# Side-chain changes in a minibinder against a bacterial DUF2241 protein

The binder covered a patch of a bacterial DUF2241 domain-containing protein made up mainly of an exposed strand, the residues leading into it, and a helix near the C-terminus.

Target sequence: MSGETDLKTLMQTMTARLDASVYVFATLVSDTIPADITPRMMFEENEGTTYILKQSDAKRHNLPHEFPCKMITLDVHSSLEAVGFIAQISGALAEEGMGVNPVSGFYHDHLFVPLGKEADAMRILAQLSEPQI

Starting minibinder, 72 residues: GLTIGVEKAEISSVSPEDRARLEALADRLRRGDLSASQAADVIAALFALERDIEERTGGAAKPSVEIVLVNN

Folding the sequences together gives this model.
């Protein structure tokens, strides 16, 4: 009971910011991305390094990329301590048929949702914040 | 309560007509009187208009609107 109530309080107090830019996932086998690119995410994998970066940067540098998406940043006080928070949000998005790529940063959780689904994602987040009967 | 609104809008680069259309949609969100579903419809219309403007101008005009879900 208390844990479920705590999650509802977190949902009702969260804020979110839908970034204006379009992002993509890119992978590079070589060690170097162009110096003028500042990626949102970098993660080394055995097959190469995965980046999340602006679609405009990928196109300008002719980088292989996929999954055009929009970034939603969740503004909660303790993102690393929010037990079950991102899991519940991802579940709600999945129930609407939306694949989401969450990235938990030091300060905030970020959601990368498919381009064209961002309005639905914001609706779902707003509905999660509504009191339940 | 949480509402969907507009935090930042960079629309000075577009024609006066397109600017008025973008601002009208942004103002609907700023009023904060929309349901989540109504706000989503406005967001979808706003981004569709942004894409249309970028396509029509060959990228010369790149309007940008940042949407927020805020606690008020």

The binder's second strand paired with the target's strand through backbone hydrogen bonds, from Ile67 to target Leu18 and from Leu69 to target Ala16. Its second helix lay against the target helix, along Glu118 to Gln127. All structures and binding outcomes here were computational estimates, and none was measured. Each candidate was made from the best design so far and compared with it, and mutations were carried forward only where stated.

## Leucine 2 to alanine, alanine 40 to phenylalanine, glutamate 66 to glutamine

The binder's loop residue Leu2 touched target Met14 and Ser129, and its helical Ala40 touched target Ala119 and Arg123. Glu66, on the second strand, lay against target Arg17 near Asp19. The candidate ranked worse and could not be placed reliably on the target. Crowding by the phenylalanine was plausible, but no mutation was isolated.

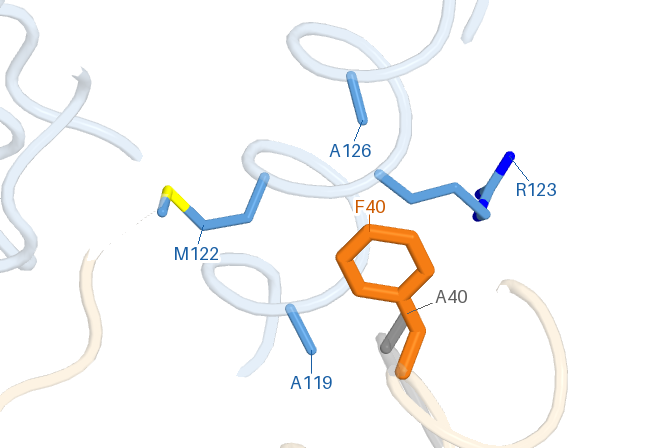
Alanine 40 to phenylalanine, with the old side chain gray, the new one orange, and target Ala119, Met122, Arg123 and Ala126 blue. Throughout, dashed lines are the polar contacts of just the one model drawn; the text goes by what most predictions agree on, which may be fewer bonds.

## Leucine 2 to proline

Leu2 rested on target Met14 and Ser129. With proline there, the design ranked far better and became the best so far. Pro2 met target Ala126, Ser129 and Glu130, while binder Asn71 gained contact with target Gln12 and hydrogen bonds to Ser129 and the Met14 backbone. The compact, rigid ring may have let both ends of the binder settle against the target.

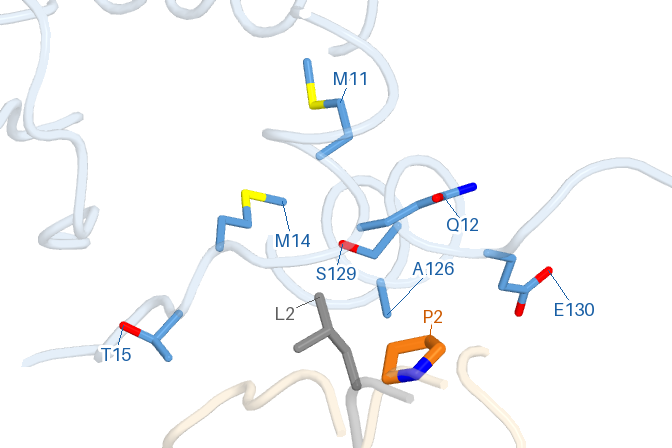
Leucine 2 to proline, with target Met14, Ala126, Ser129 and Glu130.

## Isoleucine 43 to phenylalanine

Ile43, in the binder's second helix, sat against target Ala119 and Met122. Predicted binding was greatly reduced. No dependable bound arrangement emerged, suggesting that an aromatic ring did not fit between the helices here.

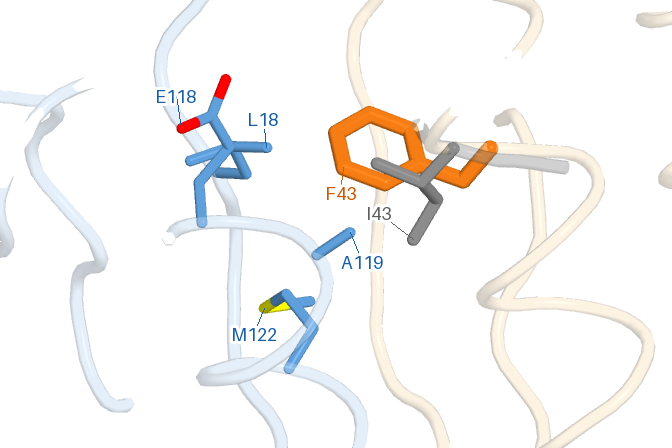
Isoleucine 43 to phenylalanine, with target Leu18, Glu118, Ala119 and Met122.

## Isoleucine 4 to valine

From the binder's first strand, Ile4 reached target Met122. Shortening it was predicted to destabilize the complex severely. Valine made no lasting target contact, so isoleucine's extra carbon probably supplied the reach needed for hydrophobic packing.

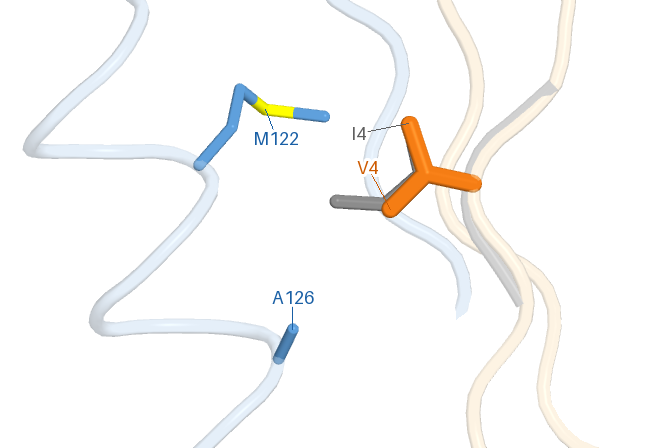
Isoleucine 4 to valine, with target Met122 and Ala126.

## Alanine 44 to phenylalanine

Ala44, in the second helix, only grazed target Ala119. Predicted binding was essentially unchanged. The ring merely brushed target Gly116 and Ala119, apparently finding room at the rim but little to pack against.

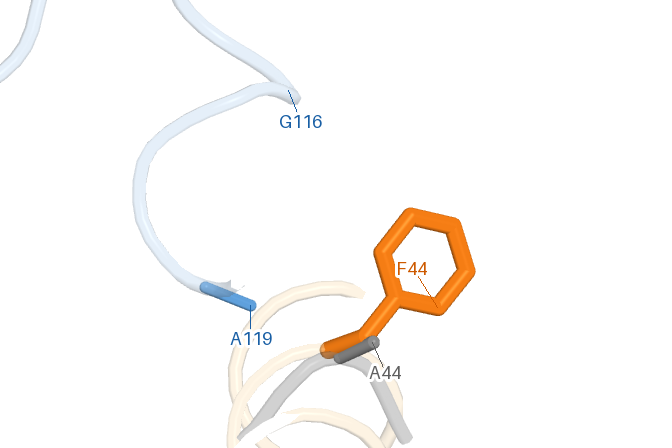
Alanine 44 to phenylalanine, with target Gly116 and Ala119.

## Glutamate 7 to isoleucine

Glu7, on the first strand, formed a salt bridge with target Arg17. The mutation was predicted to diminish binding. Isoleucine still touched the arginine, but nonpolar contact seemed a poor substitute for the charge pair.

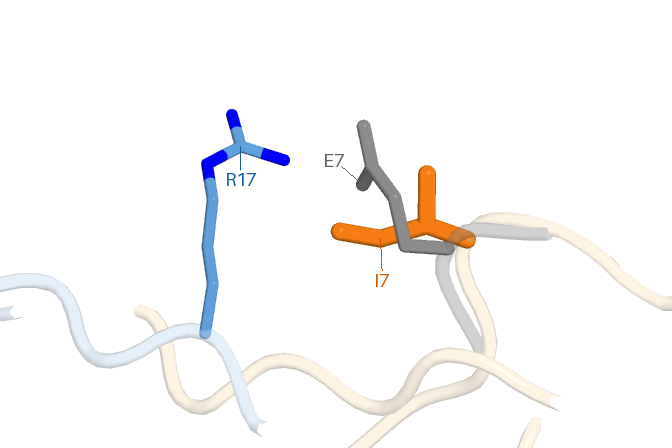
Glutamate 7 to isoleucine, beside target Arg17.

## Glutamate 10 to aspartate, phenylalanine 47 to tyrosine

The binder's Glu10, on the first strand, had no consistent target contact, whereas its helical Phe47 lay on target Leu18, Lys70 and Glu118. Predicted binding improved, and both mutations were kept. Asp10 stayed off the interface, Tyr47 retained the same partners, and binder Arg51 gained a salt bridge with target Glu118. A hydroxyl might suit those charged surroundings, though neither mutation was tested alone.

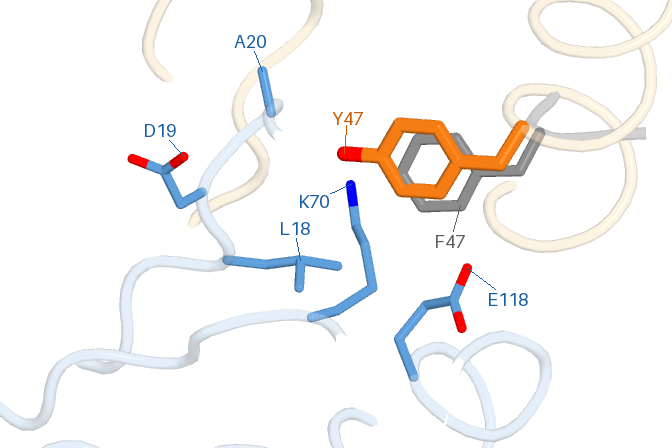
Phenylalanine 47 to tyrosine, with target Leu18, Lys70 and Glu118.

## Valine 65 to methionine, asparagine 71 to serine

Val65, on the second strand, skimmed target Ala20. The binder's loop residue Asn71 touched target Gln12 and Thr13 and hydrogen-bonded to the Met14 backbone. This pair ranked worse. Met65 made only light contact, and Ser71 bonded to the backbone of target Met11 and Met14. However, binder Pro2 lost target Ala126 and binder Ile4 lost target Met122, so the new hydrogen bonds may have come at the expense of packing.

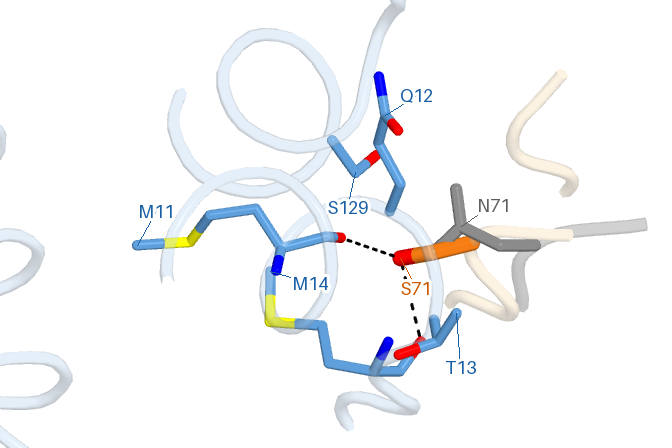
Asparagine 71 to serine, with target Met11, Gln12, Thr13 and Met14.

## Isoleucine 11 to tyrosine, valine 65 to threonine, valine 70 to arginine

Binder Ile11 sat in a loop without a regular target partner. On the second strand, Val65 grazed target Ala20, and Val70 grazed target Met14 and Thr15. Together the mutations were predicted to boost binding, and all were carried forward. Tyr11 found no partner, Thr65 brushed target Leu18 to Ala20, and Arg70 approached the similarly charged target Arg17. These contacts did not explain the gain.

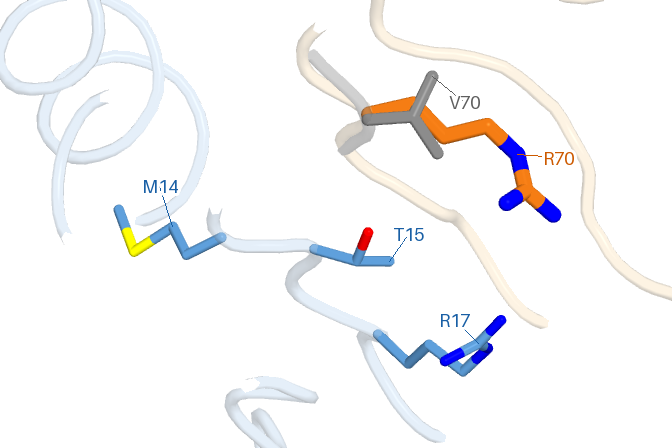
Valine 70 to arginine, with target Met14, Thr15 and Arg17.

## Proline 2 to leucine, serine 37 to glutamate, valine 68 to threonine

In the binder, Pro2 touched target Ser129 and Glu130, helical Ser37 skimmed target Arg123 and Gln127, and strand residue Val68 lay on target Arg17. Predicted binding was reduced. Leu2 returned to target Met14, Glu37 met target Arg123, and Thr68 kept only faint contacts. Binder Asn71 lost target Gln12 and its hydrogen bond to Met14, consistent with leucine displacing it, although the other mutations could have contributed.

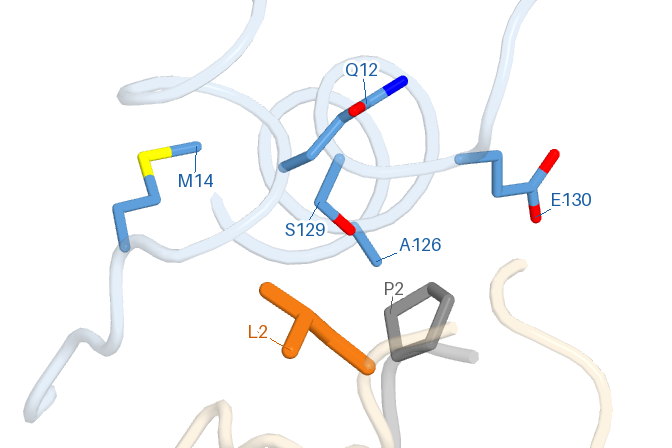
Proline 2 to leucine, with target Gln12, Met14, Ser129 and Glu130.

## Alanine 36 to valine, alanine 44 to glutamate, glutamate 66 to valine

On the binder's second helix, Ala36 touched target Arg123 and Ala44 grazed target Ala119. Binder Glu66 sat near the like charge of target Asp19. The combination ranked worse. Val36 met target Ala126 instead, Glu44 stayed peripheral, and Val66 and Glu7 leaned on target Arg17, while Pro2 lost target Ser129. Extra bulk at position 36 may have shifted the binder, but its effect was not isolated.

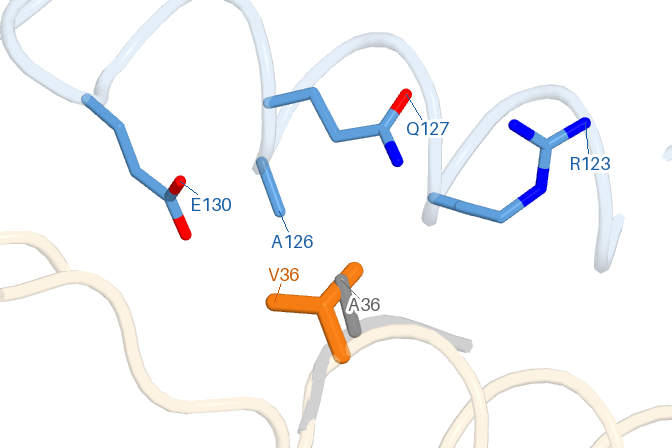
Alanine 36 to valine, with target Arg123, Ala126 and Gln127.

## Threonine 3 to serine, serine 15 to aspartate, glutamate 66 to threonine

The binder's strand residue Thr3 and loop residue Ser15 had no persistent target contacts, and Glu66 lay near target Asp19. The ranking hardly moved. Binder Thr66 and Glu7 both rested against target Arg17. Removing the like-charge pairing brought no evident benefit, suggesting that it had cost little.

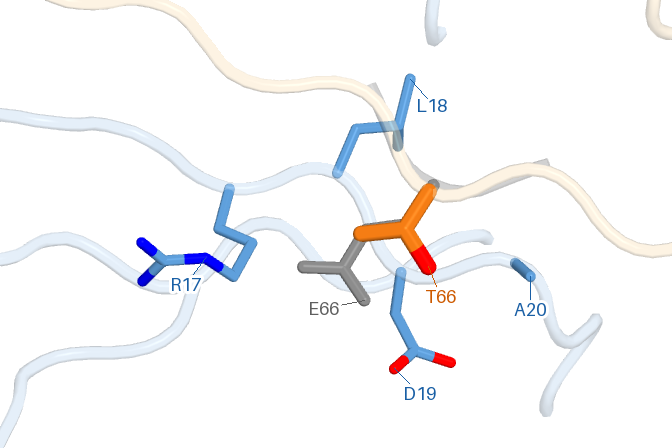
Glutamate 66 to threonine, with target Arg17 and Asp19.

## Serine 15 to glutamate, tyrosine 47 to methionine, glutamate 66 to threonine

Binder Ser15 was off the interface, Tyr47 covered target Leu18, Lys70 and Glu118, and Glu66 neighbored target Asp19. Predicted binding stayed about the same. Glu15 found no partner, Met47 kept only target Glu118, and Thr66 and Glu7 again met target Arg17. Either the ring was dispensable or the added packing offset its loss.

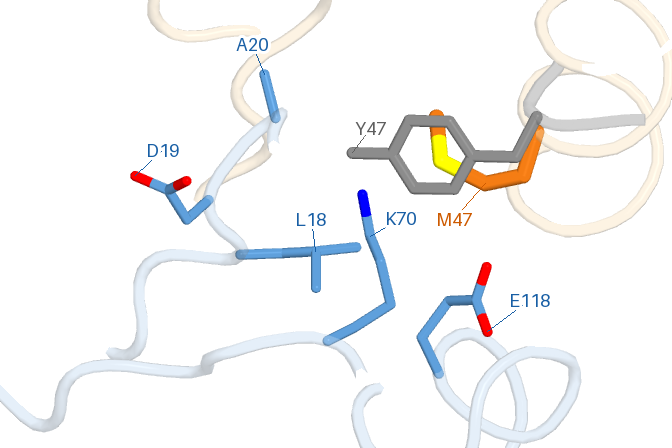
Tyrosine 47 to methionine, with target Leu18, Lys70 and Glu118.

## Threonine 65 to valine, leucine 69 to glutamate

On the second strand, Thr65 skimmed target Leu18 to Ala20, while Leu69 nestled among target Ala16, Leu125 and Ala126. This candidate ranked far worse. Val65 made the same light contacts. Glu69 kept the backbone hydrogen bond but packed only against target Ala126, and binder Arg51 lost its salt bridge. Placing a charge in a hydrophobic site was the likelier cause, though the mutations were not separated.

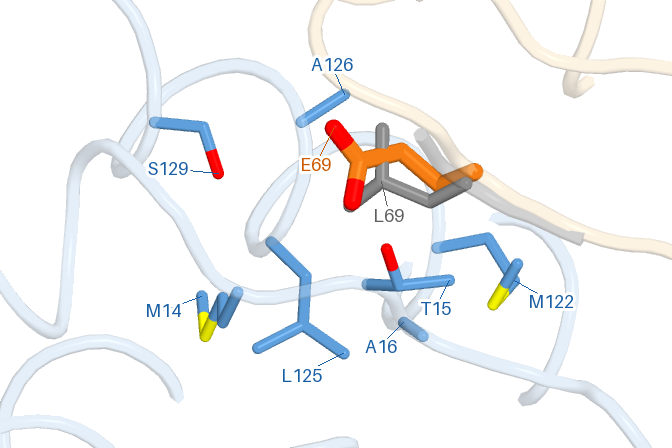
Leucine 69 to glutamate, with target Ala16, Leu125 and Ala126.

## Glutamate 7 to arginine, alanine 40 to leucine, serine 64 to methionine

Binder Glu7 paired with target Arg17, Ala40 touched target Ala119, and Ser64 on the second strand grazed target Ala20. The set was predicted to diminish binding sharply. Arg7 put a positive charge against target Arg17, Leu40 met target Arg123, and Met64 lay on target Ala20. Binder Pro2, Ile4 and Ala36 all lost contacts. Repulsion and crowding between the helices may both have contributed.

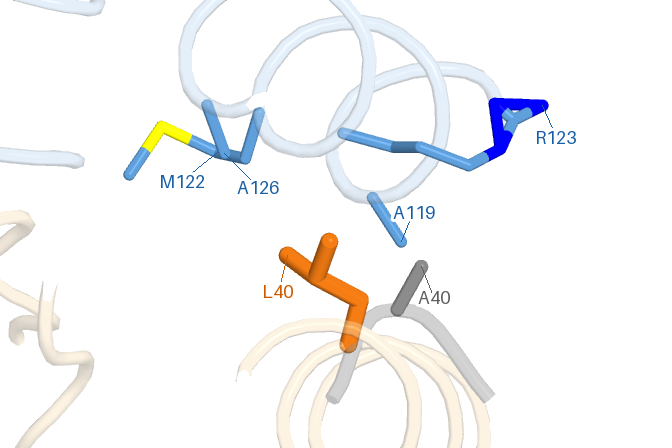
Alanine 40 to leucine, with target Ala119, Met122 and Arg123.

## Serine 37 to glutamate, arginine 51 to histidine, asparagine 71 to aspartate

On the second helix, Ser37 skimmed target Arg123 and Gln127, and Arg51 paired with target Glu118. Binder Asn71 touched target Gln12 and Thr13 and hydrogen-bonded to Met14 and Ser129. The candidate ranked about level with the best design so far. Glu37 lay on target Arg123 and hydrogen-bonded to Gln127, His51 had no lasting partner, and Asp71 kept only target Thr13. Gains and losses may have cancelled.

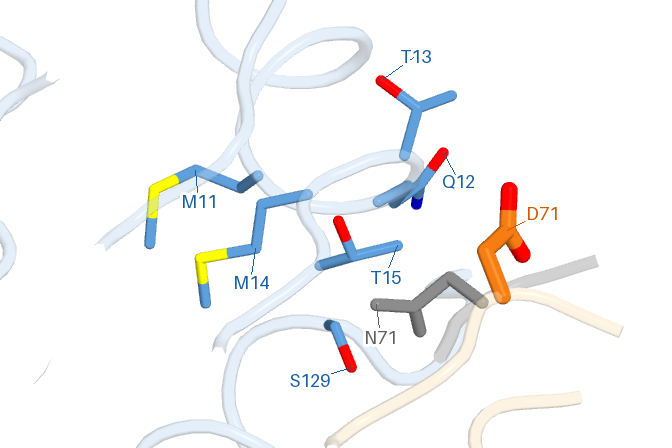
Asparagine 71 to aspartate, with target Gln12, Thr13, Met14 and Ser129.

## Serine 13 to aspartate, serine 37 to aspartate

The binder's loop residue Ser13 had no stable target contact, and Ser37 lightly touched target Arg123 and Gln127. Predicted binding was effectively unchanged. Asp13 stayed unengaged, while Asp37 formed a salt bridge with target Arg123 that perhaps only repaid the cost of shedding water.

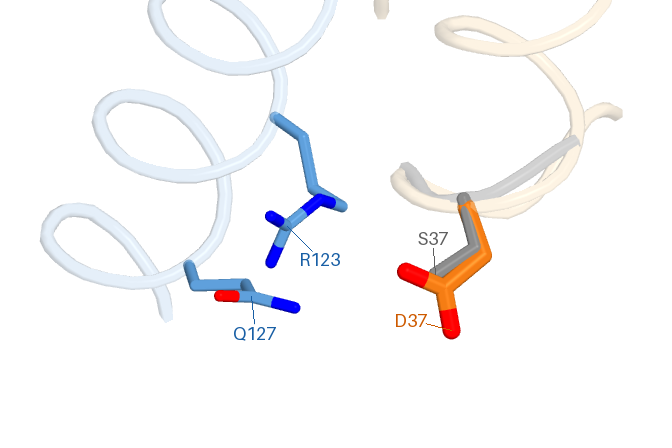
Serine 37 to aspartate, with target Arg123 and Gln127.

## The overall best design and what the predictions favored

The best design ranked far better than the start and had a confidently predicted interface. It carried Pro2, Asp10, Tyr11, Tyr47, Thr65 and Arg70.

Final sequence: GPTIGVEKADYSSVSPEDRARLEALADRLRRGDLSASQAADVIAALYALERDIEERTGGAAKPSTEIVLRNN

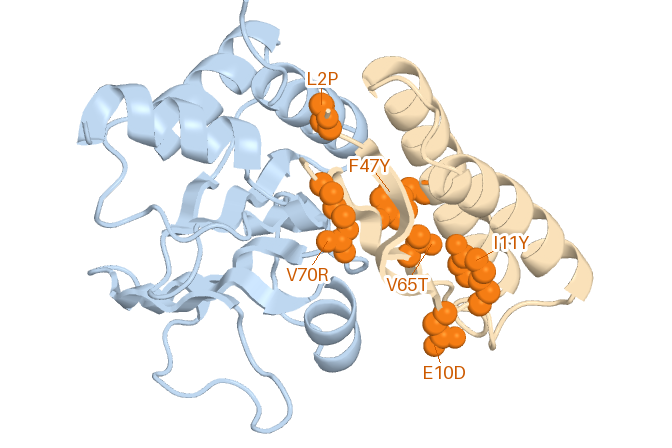
The final complex, with the target pale blue, the binder pale orange, and side chains that differ from the start as orange spheres.

The predictions favored a binder that paired its strand with target Ala16 and Leu18 and set closely fitted aliphatic side chains against the target helix: isoleucine at positions 4 and 43, and leucine at 69. They also favored proline at binder position 2 and glutamate at 7, opposite target Arg17. Evidence from combined mutations, which was less certain, supported alanine at 36 and 40, a large side chain such as tyrosine at 47, and asparagine over serine at 71.

The changes to avoid were shortening position 4, putting an aromatic ring at 43, removing the negative charge at 7 and, probably, charging 69 or enlarging 40. Binder positions 37 and 44 tolerated substitutions, but an added salt bridge or hydrogen bond at the rim did not guarantee better predicted binding.